User: How does a binder grip a site made mostly of hydrophobic β-strand residues, with few charges to pair with? The target is a bacterial aspartyl/asparaginyl beta-hydroxylase domain-containing protein.

Target: IRDNAPNLMFSRLRPQTHIPPHHGMTNTRLVVHLPLIVPEGCWFRVGNDTRPWIEGQAWVFDDSILHEAMNPTAQDRVILMWDVWNP

Starting binder: HHRHHRRYKLLLKFRLRKMANGKLRLVRLIAILEDEDGNKNITEGDYDIEADELVKLPAYAERIKAAQKAAESLEEGEDIIVKIRFNNVPFIQ

Advisor: Generally, by matching nonpolar shapes and hydrogen bonding to exposed backbone. This binder's strands cover target L8, L80 and W82, while its tail runs along target W59 to F61. Every structure and binding effect discussed here is computed, not measured.

User: What does L33V/V89Y/Q93L do to the binder?

Advisor: Predicted affinity falls sharply. In the parent, L33 meets target V60 and V84, V89 meets target A58 and W59, and Q93 is peripheral. The mutant cannot be placed reliably, so no new contacts explain the loss.

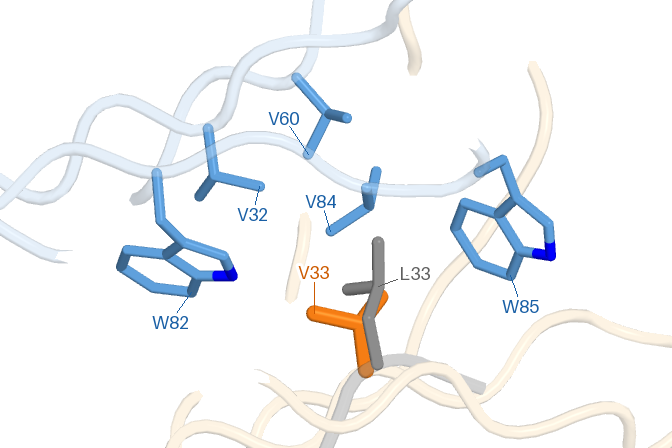
L33V near target V60 and V84, with the old side chain gray, the new one orange and target residues blue. The close-ups each come from a single predicted structure, whose polar contacts are dashed; the text counts only contacts that most of the models share.

User: And N41Q/Y47F/Q93N?

Advisor: It outperforms the start in silico and becomes the parent. Q41 keeps target V84 and reaches W85, hydrogen bonding to its backbone. F47 trades a hydrogen bond to target L8 for packing, while N93 stays marginal. Glutamine's extra reach plausibly helps, though no mutation is isolated.

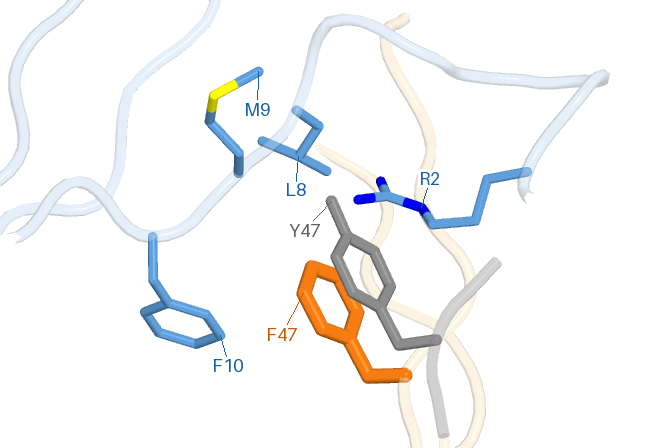
Y47F beside target L8, M9 and F10.

User: What about R6K/Y60A/V89Y?

Advisor: This comes out far behind in the prediction. Position 6 has little contact either way, but A60 loses target L36, Y89 only grazes target A58, and binder P90 loses its backbone hydrogen bond to target V60. Both V89Y mutants fare badly, suggesting tyrosine is too bulky there.

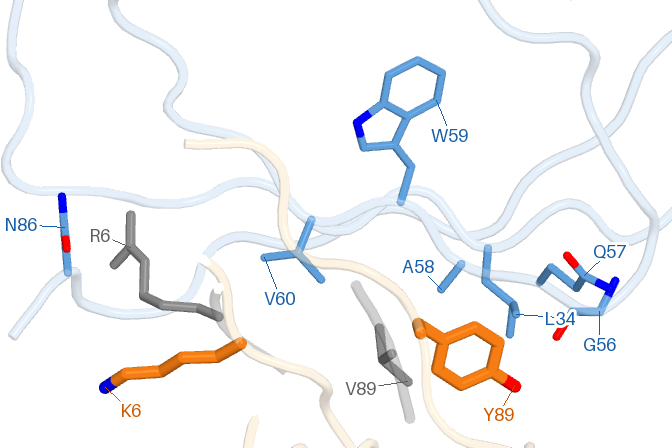
V89Y and R6K with target A58, W59, V60 and N86.

User: How does L10F/L57F fare?

Advisor: Predicted affinity rises, making this the parent. On the first strand, binder F10 adds target V32 and A58 to its W82 contact. Loop residue F57 adds target F10 and V78 to L36 and I37. The rings probably cover hydrophobic surface that leucine cannot reach.

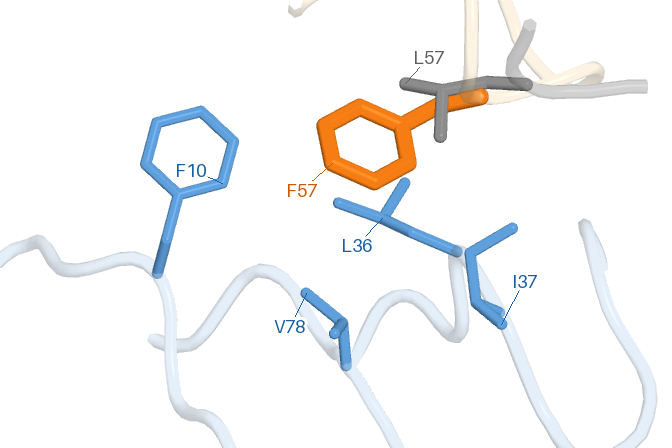
L57F among target F10, L36, I37 and V78.

User: What happens with L26I/Y60F?

Advisor: The prediction hardly moves, so the parent stays. I26 lets go of target F10, while F60 keeps target L36 and adds L34, perhaps an even exchange.

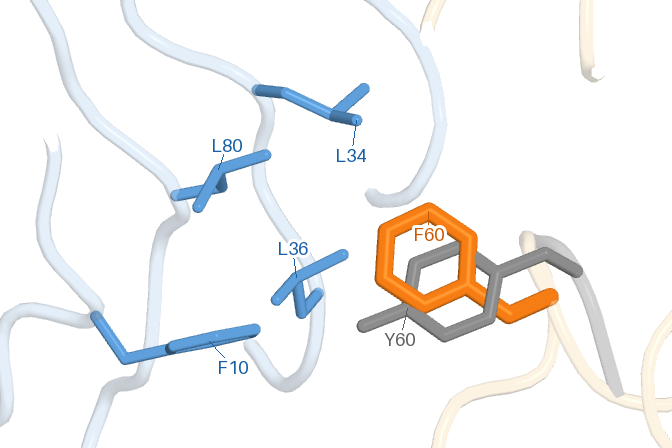
Y60F beside target L34 and L36.

User: And F10N/A31F/I49V?

Advisor: It is predicted to destabilize the complex greatly. Polar N10 abandons target V32, A58 and W82, V49 loses target F10, and the binder shifts. F31 touches target V32 and W82, but apparently cannot compensate.

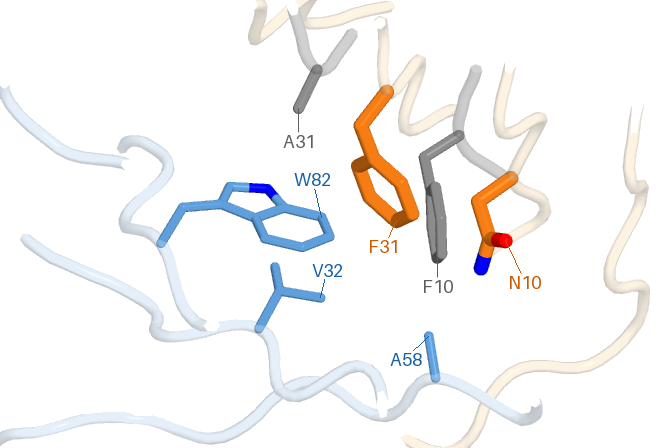
A31F and F10N around target V32, A58 and W82.

User: What of V89M/F91M/I92W in the tail?

Advisor: The mutant underperforms in silico. M89 adds target V32 and V60, and W92 gains a hydrogen bond to target D49, but M91 loses target D62 and binder P90 leaves target W59. The added bulk may unsettle the tail despite the new contacts.

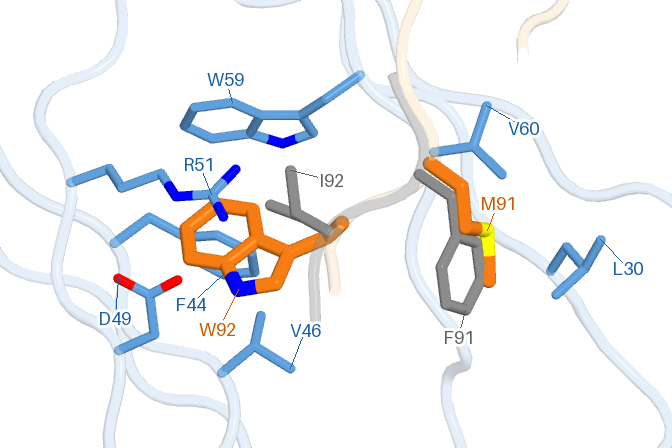
I92W and F91M with target D49, R51, W59 and V60.

User: And I30M/V89I/I92V?

Advisor: Predicted affinity is about level, and the parent stands. Position 30 remains marginal, and I89 keeps valine's partners. V92 loses target F44, V46 and F61 but retains R51, W59 and the backbone bond to V60, which seems sufficient.

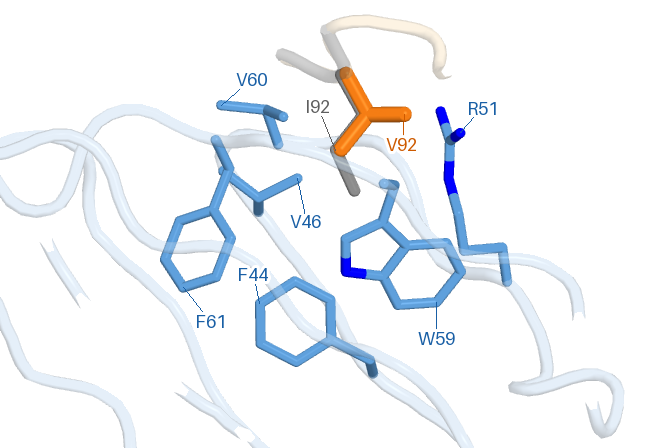
I92V near target F44, V46, R51 and W59.

User: How about L12V/Q41L/F57M?

Advisor: It comes out behind in the prediction. V12 loses target W82, M57 loses target V78, and L41 has no amide to bond with target W85. Any of these losses could contribute.

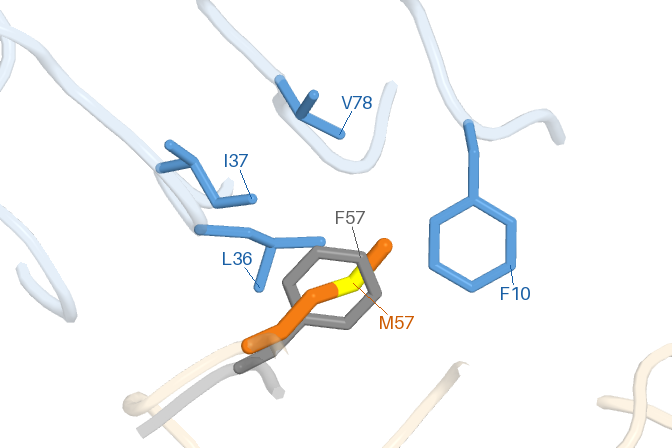
F57M with target F10, L36, I37 and V78.

User: What does L12M/P90I/I92L give?

Advisor: A steep fall in predicted affinity. M12 exchanges target W82 for L34, I90 loses target W59, and L92 loses target F61. The tail's backbone bonds survive, so side-chain fit or proline's rigidity may be what is missing.

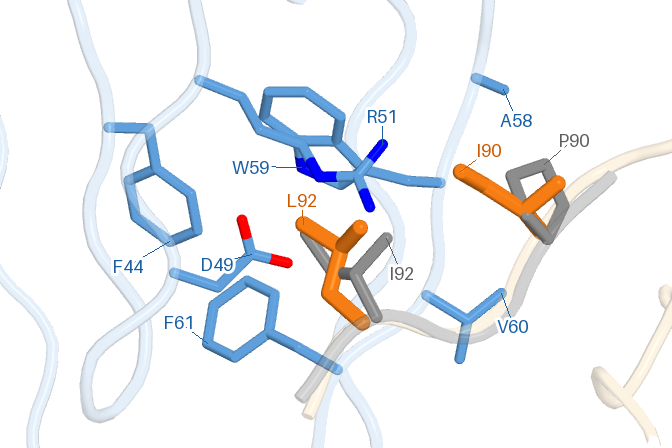
I92L and P90I along target W59, V60 and F61.

User: And T43R/P90M?

Advisor: This underperforms badly in silico. R43 keeps the bond to target D83's backbone but loses P6 and L8, while M90 loses target W59. Both proline replacements give up that contact, hinting that it matters, though neither occurs alone.

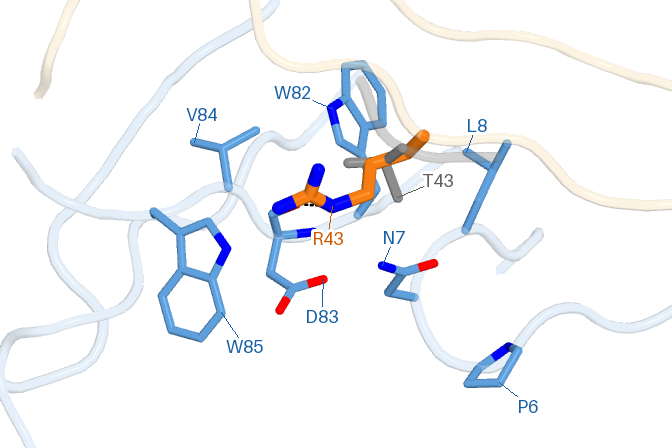
T43R among target P6, L8, W82 and D83.

User: What about F47A/Y60F?

Advisor: It roughly ties in the prediction and is not carried forward. A47 gives up target L8, M9 and F10, but binder F60 and L54 now touch target F10, possibly covering for the missing ring.

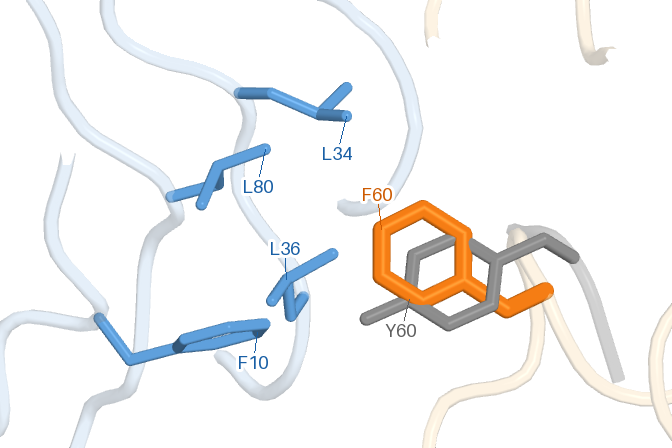
Y60F with target F10, L34 and L36.

User: And V89I/F91I?

Advisor: Predicted affinity holds about steady, leaving the parent in place. I89 still meets target A58 and W59. I91 keeps target V60 but loses F61 and D62, so those contacts look dispensable.

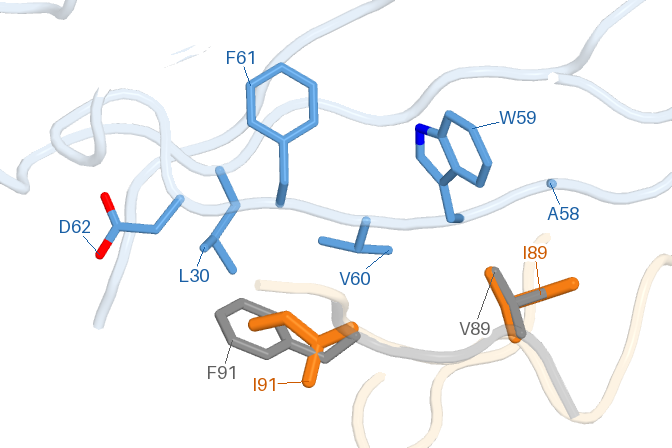
F91I and V89I along target A58 to D62.

User: How does F57E/Y60W compare?

Advisor: It performs much like the parent in silico and is not kept. Charged E57 retains only target L36, while W60 reaches target F10. The larger ring may make up for the lost hydrophobic cover.

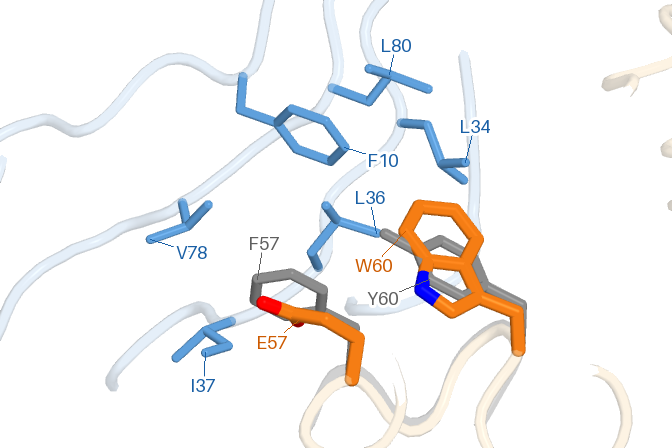
F57E and Y60W near target F10, L36 and I37.

User: What does Y8F/Q41I do?

Advisor: It is predicted to destabilize the complex. F8 keeps target L30 and V60, whereas I41 keeps target V84 but loses both packing and hydrogen bonding with W85. As with leucine, the missing amide is a likely cause.

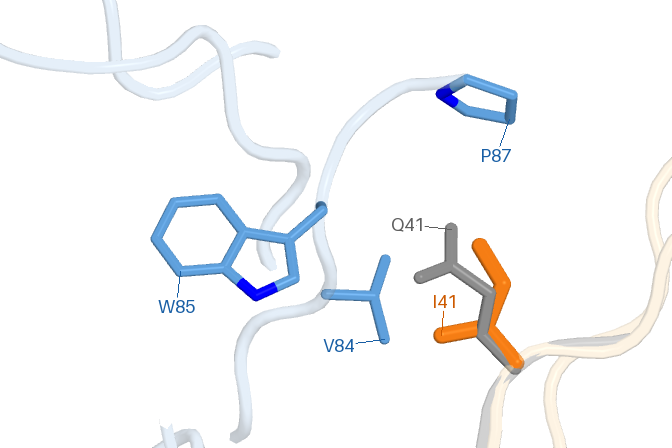
Q41I beside target V84 and W85.

User: And L33S/Q41K/P58L?

Advisor: The prediction puts it far behind. The binder sits differently: S33 leaves target V32 and V84, K41 leaves target W85 for a salt bridge with E55, and position 58, formerly peripheral, meets target L8. Losing a nonpolar contact and a backbone bond together may undo the original arrangement.

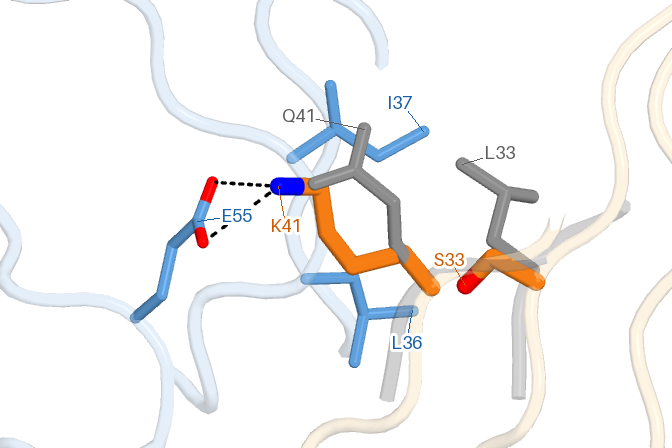
Q41K and L33S with target L36, I37 and E55, the old binder laid onto the new pose.

User: Which design is best overall?

Advisor: The one carrying N41Q/Y47F/Q93N and L10F/L57F, which outperforms the start in silico and has a confidently modelled interface.

Final binder: HHRHHRRYKFLLKFRLRKMANGKLRLVRLIAILEDEDGNKQITEGDFDIEADELVKFPAYAERIKAAQKAAESLEEGEDIIVKIRFNNVPFIN

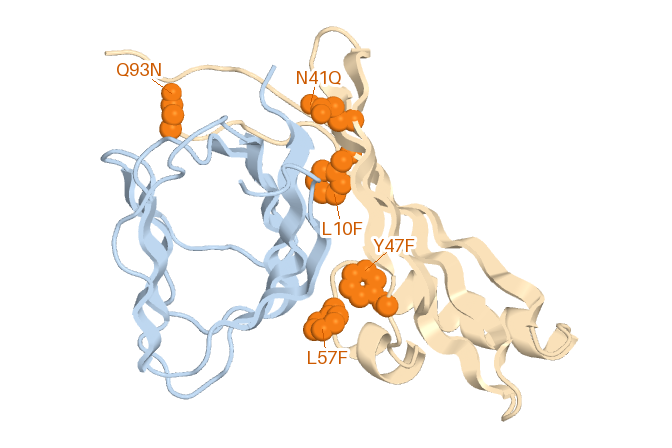
The final complex, with the target pale blue, the binder pale orange and side chains that differ from the start as orange spheres.

User: So what does this target want from a binder?

Advisor: The predictions favor broad hydrophobic cover secured by hydrogen bonds to the target's backbone, though grouped mutations make each preference an inference. On the binder's strands, that means an aromatic at 10 against target W82, leucines at 12 and 33, glutamine at 41 to reach target W85, and compact threonine at 43. Target F10 and L36 appear to want nearby rings, a job binder positions 47, 57 and 60 can share.

In the tail, they favor valine or isoleucine at 89 and 92 and proline at 90, with backbone pairing to target V60. They argue against tyrosine at 89, replacing P90, small polar residues at 10 or 33, and purely aliphatic side chains at 41.